# A nanobody against a PadR regulator, one candidate at a time

A tyrosine on one of the target's helices stood in the middle of the binding site, offering a broad ring for packing and a hydroxyl for hydrogen bonding. Around it lay further helical residues, a short loop and a stretch of β-strands. The target was the PadR N-terminal domain-containing transcription regulator from Thermoplasmatales, and the binder was a nanobody (VHH). All structures here were computer models of the two proteins together, and every binding outcome was a prediction drawn from them.

Target sequence: MNSDPTRERILHGLITLYILKELVKRPMHGYELQKSMFETTGQALPQGSIYILLKTMKERGFVISESSVNEKGQQLTVYHITDAGKKFLCDHSQALQLARKIIDDLLSTVDIIENRN

Starting nanobody: EVQLQASGGGLVQAGGSLRLSCAASGRTSSIYAMAWFRQAPGKEREFVTAISWSGGTTSYTDSVKGRFTISRDNAKNTVYLEMNSLKPEDTAVYYCATLEDDDYDAWKYPEVYDYWGQGTQVTVSS

In silico complex, binder last:
Amino acid sequence: MNSDPTRERILHGLITLYILKELVKRPMHGYELQKSMFETTGQALPQGSIYILLKTMKERGFVISESSVNEKGQQLTVYHITDAGKKFLCDHSQALQLARKIIDDLLSTVDIIENRN
Amino acid sequence: EVQLQASGGGLVQAGGSLRLSCAASGRTSSIYAMAWFRQAPGKEREFVTAISWSGGTTSYTDSVKGRFTISRDNAKNTVYLEMNSLKPEDTAVYYCATLEDDDYDAWKYPEVYDYWGQGTQVTVSS
């Protein structure tokens, strides 16, 4: 099976929080967010995934968009986090702490399995 | 809802030319950009070119620059793809698509496009 809808939903939730965390720093274009994710994880997202997520986040009120024009006259979109987006990120603090503990525990078990003879 | 009709494909010898058309109907006021993608057998759909609905901005994948030209007829809600100096590597089903968000950086990603035509076959023989 190429993808599991449940796995896709979980990963998209984490990427959504990642995008919000970056936009707390400053407004960004989609390409900057895509570059940031690759630099942090070493993983290229499926083509267009960040833009699909940004569209969904705008519909949910977590971000707003602003048109800008670059030096070549090309129209680009800059994304800004909203107060609702900041609240959403902050409301997930305890869930993120729990997920971290579970992930650490899972990874230590995998370590034990791979290092036994 | 937007409906797209692609046409103009066919069989042509290497070095030849074809002109593709994509006519949009329905709620065309929502369109910000139109694009052409292509898909060869066993390969993923790839970006070829796109044009803003105003007709002022275009983008081309490197392999077609200088050979392909995208244009728009404002009166007909139609975009055209003039394909010159065709190569066997250009053989594919060509799909047109519309995008409601005019973010230039998103144009190359097929997943963000809202409506798609059925495709038209282009076959370039050596």

Residues are numbered sequentially along each chain, without an antibody numbering scheme. The starting nanobody bound through CDR3, whose D105, A106, Y109 and V112 surrounded that tyrosine, the target's Y51, while D103 and Y104 reached the strands. A script chose the substitutions, and each candidate was built on and compared with the current lead, initially the starting design.

## Candidate 1: D101T

D101T, in CDR3, left predicted affinity essentially unchanged. The aspartate had only grazed the target's K58, T77 and Y79, and the threonine only grazed K55. Nearby, the binder's D102 gained a salt bridge to K58 and a hydrogen bond to S65, and D103 met Y51, but Y104 lost its backbone hydrogen bond to the target's Q75. These changes may have offset one another, and the substitution was not kept.

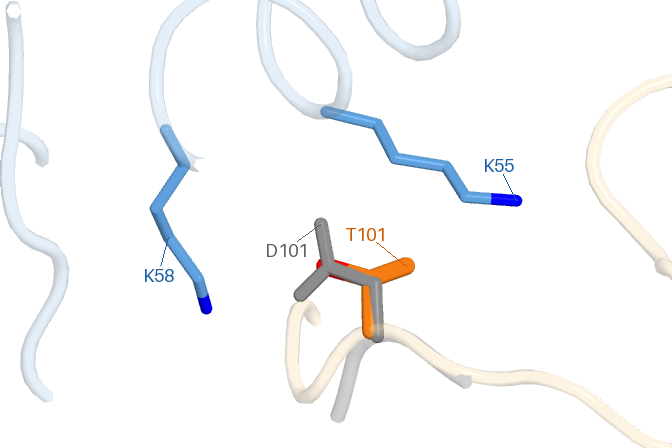
D101T near the target's K55 and K58, with the old binder laid onto the new pose, the old side chain gray, the new one orange and target residues blue. The close-ups each come from a single predicted structure, whose polar contacts are dashed; the text follows the consensus of the predictions, so the two can differ.

## Candidate 2: Y109S

Predicted affinity fell with Y109S, also in CDR3. The binder's tyrosine had rested against the target's loop residues Q47 and G48 and against Y51. With serine, the model found no reliable placement for the binder. Glycine leaves backbone exposed for a flat ring to cover, and serine was probably too small to do so. Y109 stayed.

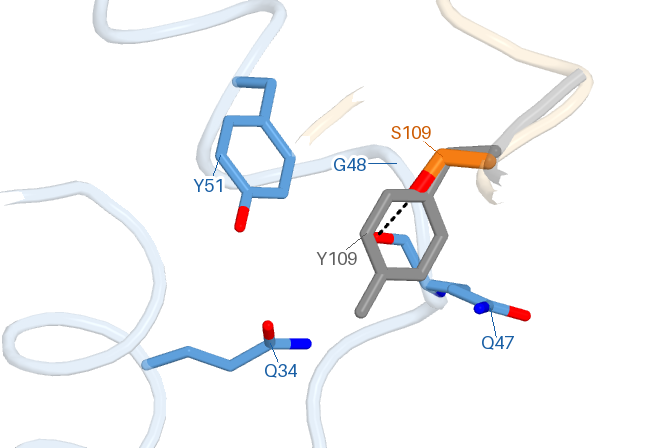
Y109S with the target's Q34, Q47, G48 and Y51.

## Candidate 3: D114I

The CDR3 substitution D114I was neutral in the calculation. The aspartate had formed a salt bridge with the target's helical K55, whereas isoleucine made no lasting contact. The ion pair apparently contributed little, as is common when water competes for both charges. The current lead was retained.

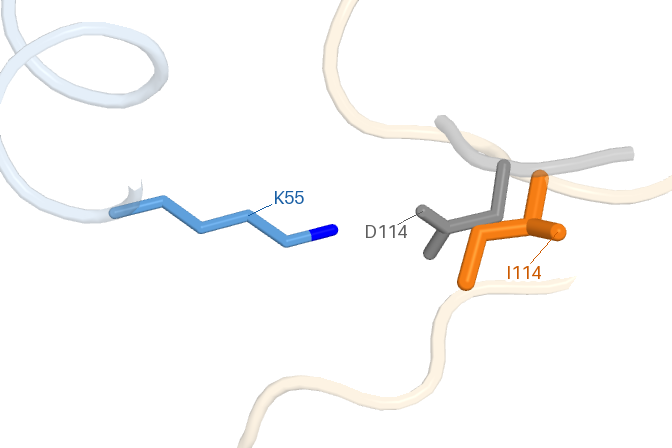
D114I beside the target's K55.

## Candidate 4: E111R

With E111R, a charge reversal in CDR3, predicted affinity rose. The glutamate had leaned on the target's I52. Arginine kept that contact, extended along Q47 and S49, and formed a salt bridge with the target's E8, although the binder's D105 and V112 lost their packing against Y51. Removing a negative charge near E8 and covering more surface could both have helped. This candidate became the current lead.

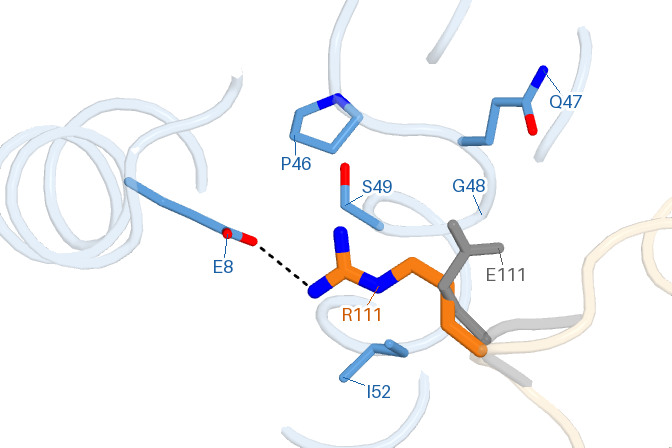
E111R with the target's E8, Q47, S49 and I52.

## Candidate 5: D103T, Y109S and R111N

Together, D103T, Y109S and R111N were strongly disfavored by the calculation. These CDR3 substitutions shortened the side chains at 109 and 111, which had covered the target's Q47–I52 region, and replaced an aspartate that had touched T77. No dependable pose emerged. Y109S had been unfavorable alone, but the share of each substitution here could not be separated. None was carried forward.

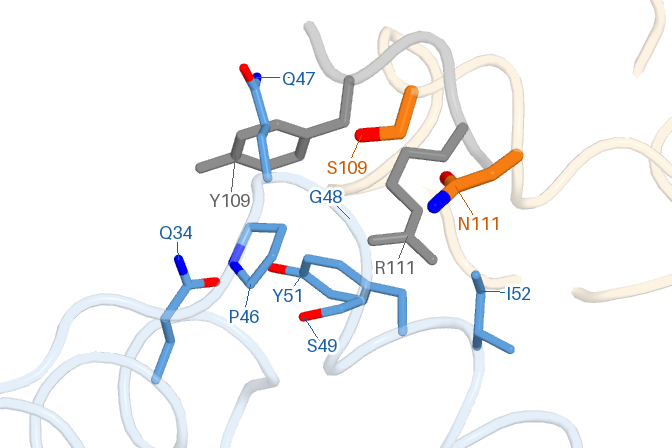
R111N and Y109S with the target's Q47, G48, S49, Y51 and I52.

## Candidate 6: Y109L

Y109L was predicted to destabilize the complex severely. Where tyrosine had covered the target's Q47, G48 and Y51, leucine left the binder's position uncertain. Leucine is hydrophobic but branched and nonplanar, so the result suggested that this patch needed more than a greasy side chain. The current lead stood.

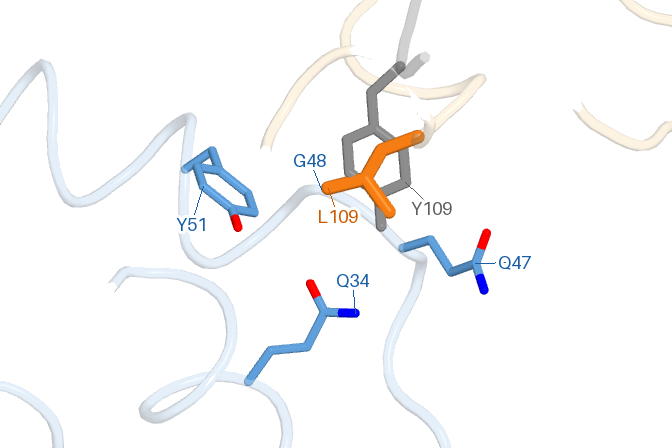
Y109L with the target's Q34, Q47, G48 and Y51.

## Candidate 7: R111M

Predicted affinity held level with R111M. Methionine gave up the salt bridge to the target's E8 and the contact with Q47, but lay along G48, S49 and I52. Elsewhere, the binder's D102 gained hydrogen bonds to S67 and T77, and D105 met Y31.

A positive charge at 111 therefore seemed dispensable. Arginine and methionine are both long, flexible and not acidic, which may explain their similar showing, although the other new contacts could have masked a loss. Arginine remained.

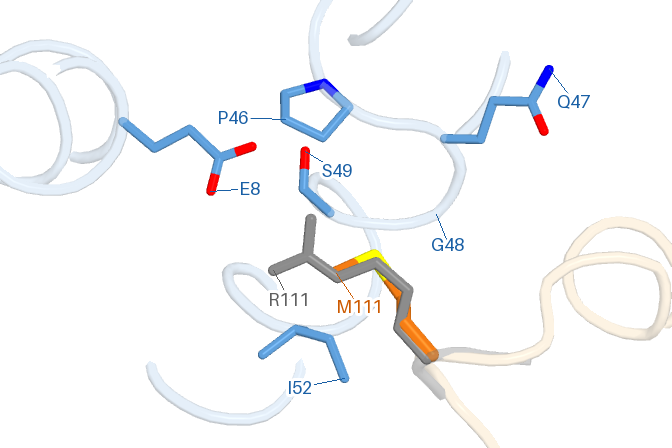
R111M with the target's E8, G48, S49 and I52.

## Candidate 8: Y109H

For Y109H, the predicted effect was negative. Histidine touched the same target residues as tyrosine, Q47, G48 and Y51, and the binder's D105 regained contact with Y51. The contacts alone did not explain the decline. A smaller, more polar ring may have covered the patch less effectively, and tyrosine was kept.

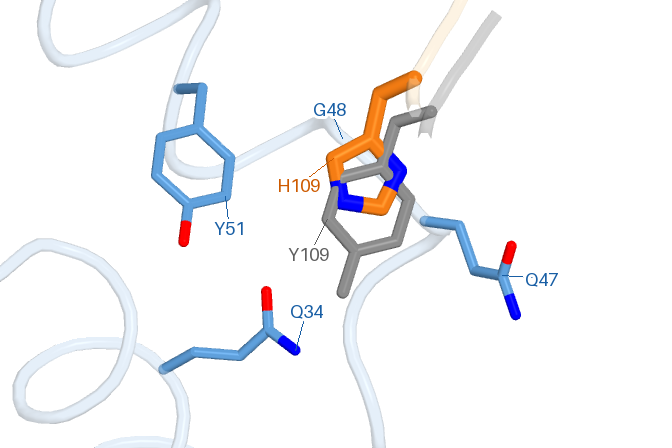
Y109H with the target's Q34, Q47, G48 and Y51.

## Candidate 9: S29F

S29F, in CDR1, made no appreciable difference to predicted affinity. Neither serine nor phenylalanine engaged the target steadily. In CDR3, V112 recovered its contact with the target's Y51 while D102 lost a hydrogen bond to Q75. The added ring had no evident partner, and this candidate was set aside.

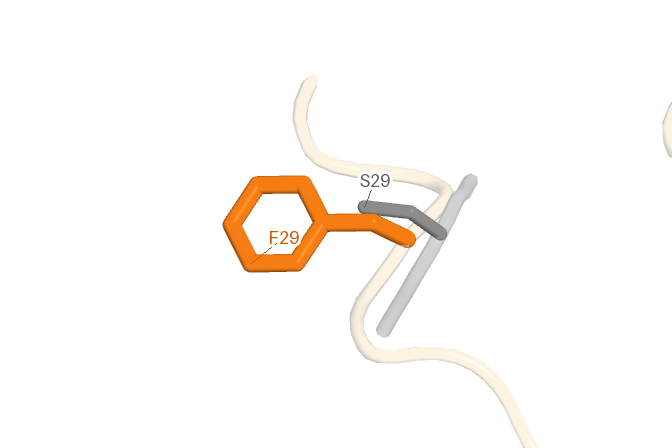
S29F, with no target residue close enough to be drawn.

## Candidate 10: D101I

D101I was predicted to stabilize the complex. In the current lead, the aspartate had merely brushed the target's T77 and Y79, whereas isoleucine settled against Y51 and K55. Its nonpolar side chain plausibly suited the tyrosine ring and the lysine's hydrocarbon stem, a fit that the smaller, polar threonine had not achieved in the starting design.

The surroundings shifted too. The binder's E100 replaced D114 as the salt-bridge partner of K55, and D103 gained contact with Y51 and a hydrogen bond to Y79. The target's Q75 lost its contact with D102 and its backbone bond to Y104. The new current lead carried E111R and D101I.

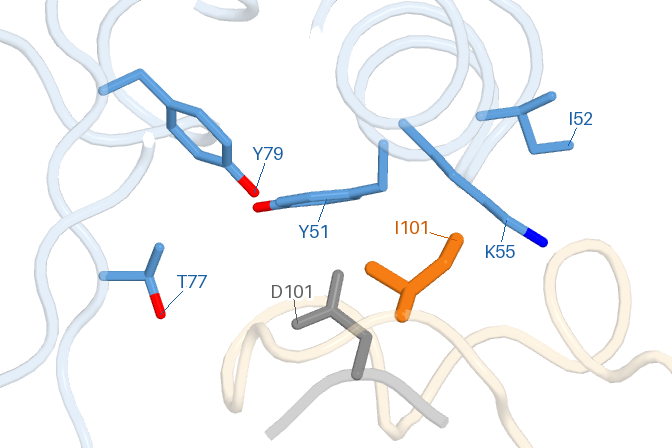
D101I with the target's Y51, K55, T77 and Y79.

## Candidate 11: Y109L

Predicted affinity was lower when Y109L was tried on this new background. This time leucine could be placed against the target's Q47 and Y51, but it missed G48, and the binder's D103 lost contact with Y79. The uncovered glycine was consistent with a preference for a broad, flat ring. Y109 was again retained.

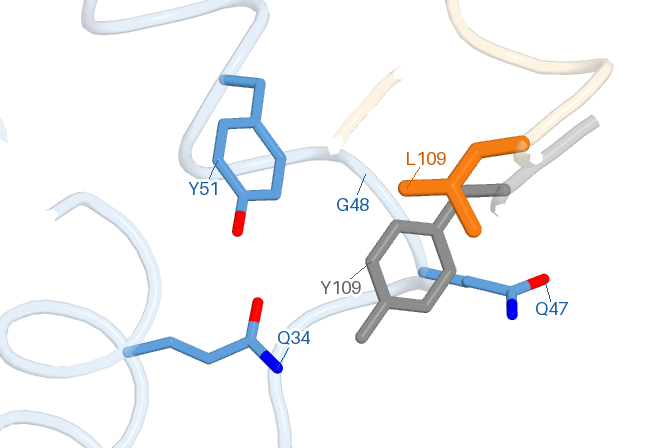
Y109L with the target's Q47, G48 and Y51, and Q34 nearby.

## Candidate 12: S29F, W53K and S54D

The calculation favored the combination of S29F in CDR1 with W53K and S54D in CDR2. None of these positions held a steady target contact before or after, so the contact changes lay elsewhere. In CDR3, D102 regained the target's Q75, while D103 left Y51 to lie against L76 and hydrogen-bond to the backbone of T77. The binder's E100 and I101 both let go of K55.

An indirect effect on the seating of CDR3 was possible, but the contacts gave no clear cause. S29F had been neutral alone on an earlier lead, and no single substitution could be credited. All three passed into the current lead.

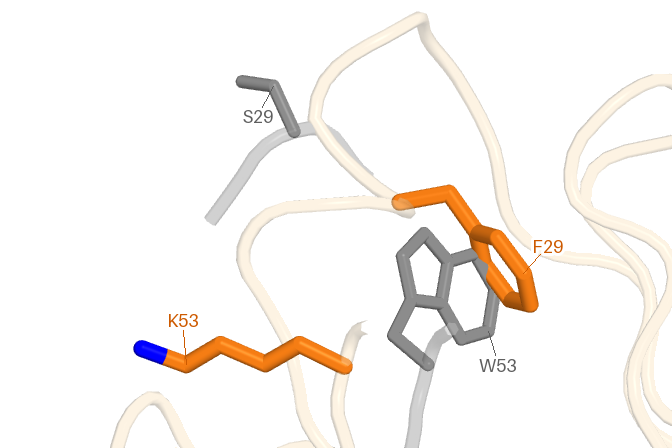
S29F and W53K, with no target residue near enough to be shown.

## Candidate 13: A106Y

Predicted affinity fell steeply with A106Y in CDR3. Alanine's methyl group had sat against the target's Y51, and with tyrosine the model could not settle on a credible pose. The much larger side chain probably had no room there. Alanine stayed.

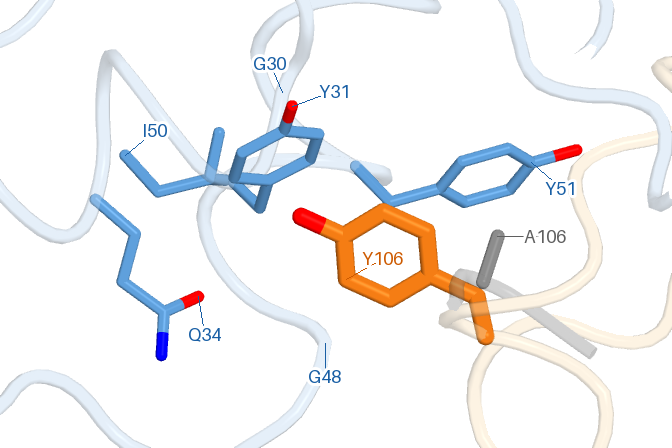
A106Y with the target's Y31, Q34, G48, I50 and Y51.

## Candidate 14: T57Q, I101E and D105R

T57Q in CDR2, combined with I101E and D105R in CDR3, had a strongly negative predicted effect. Position 57 exchanged a hydrogen bond to the target's Q75 for contact with Q74. Glutamate at 101 left Y51 and hydrogen-bonded to T77 and Y79. Arginine at 105 still touched Y31 but lost the aspartate's packing and hydrogen bond with Y51.

The binder's Y104 gained a hydrogen bond to Q74, while D102 lost its backbone bond to T77 and W107 lost contact with Q75. The new polar contacts apparently could not make up for a weaker hold on Y51, though no substitution was tested alone. The candidate was dropped.

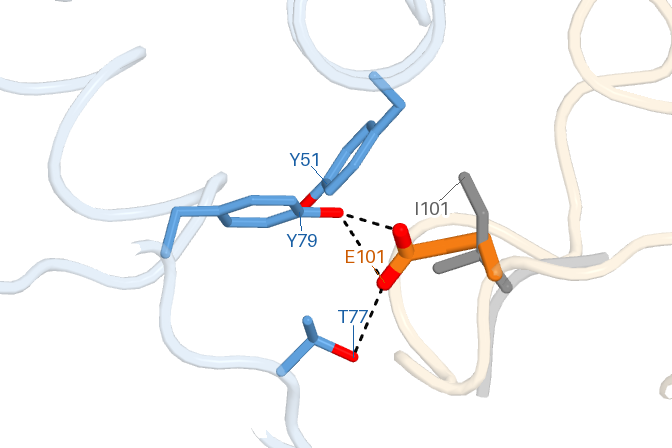
I101E with the target's Y51, T77 and Y79.

## Candidate 15: T57F

T57F, in CDR2, left predicted affinity about where it was. Phenylalanine traded threonine's hydrogen bond to the target's Q75 for packing against V69 and Q75. Meanwhile the binder's I101 lost contact with Y51, and W107 with Q75. Gains and losses seemed to balance, and threonine remained.

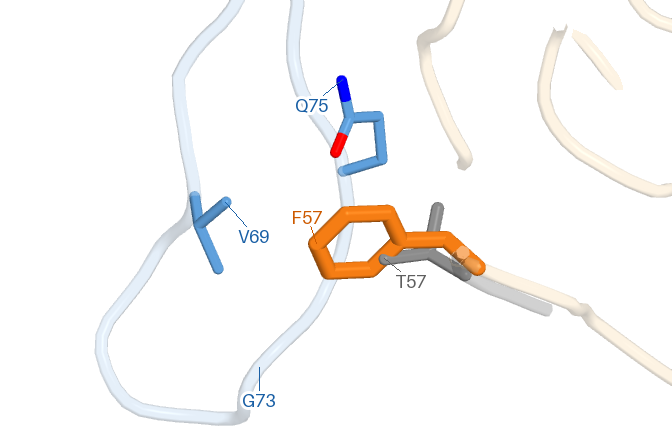
T57F with the target's V69, G73 and Q75.

## The final design

The best design overall was candidate 12, carrying S29F, W53K, S54D, D101I and E111R. Its predicted affinity was far higher than that of the start, and its interface was modeled with moderate confidence.

Final nanobody: EVQLQASGGGLVQAGGSLRLSCAASGRTFSIYAMAWFRQAPGKEREFVTAISKDGGTTSYTDSVKGRFTISRDNAKNTVYLEMNSLKPEDTAVYYCATLEIDDYDAWKYPRVYDYWGQGTQVTVSS

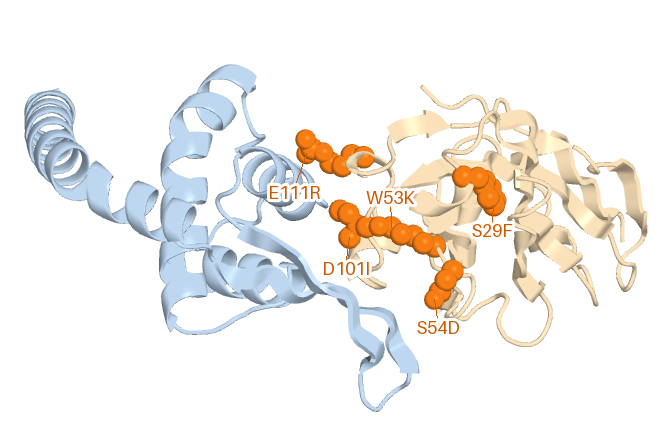
The whole final complex, with the target pale blue, the binder pale orange and side chains that differ from the start as orange spheres.

## What the predictions favored

The modeled interface centered on the target's Y51, enclosed by the binder's I101, D105, A106 and Y109. The predictions favored a nonpolar side chain at 101, a small one at 106, and tyrosine at 109, where it also covered Q47 and G48. D105 hydrogen-bonded to Y51 but was never varied alone. A second contact region joined the binder's D102, D103, Y104, W107 and T57 to the target's Q74–T77 strand, partly through backbone hydrogen bonds.

Position 111 did best with a long, non-acidic side chain beside the target's I52. Salt bridges appeared secondary: R111 no longer paired with E8 in the final model, and the D114–K55 pair, though present again, had earlier been removed without predicted cost. The calculations argued against smaller or nonaromatic residues at 109, bulk at 106, and combined changes that drew the binder's side chains away from Y51.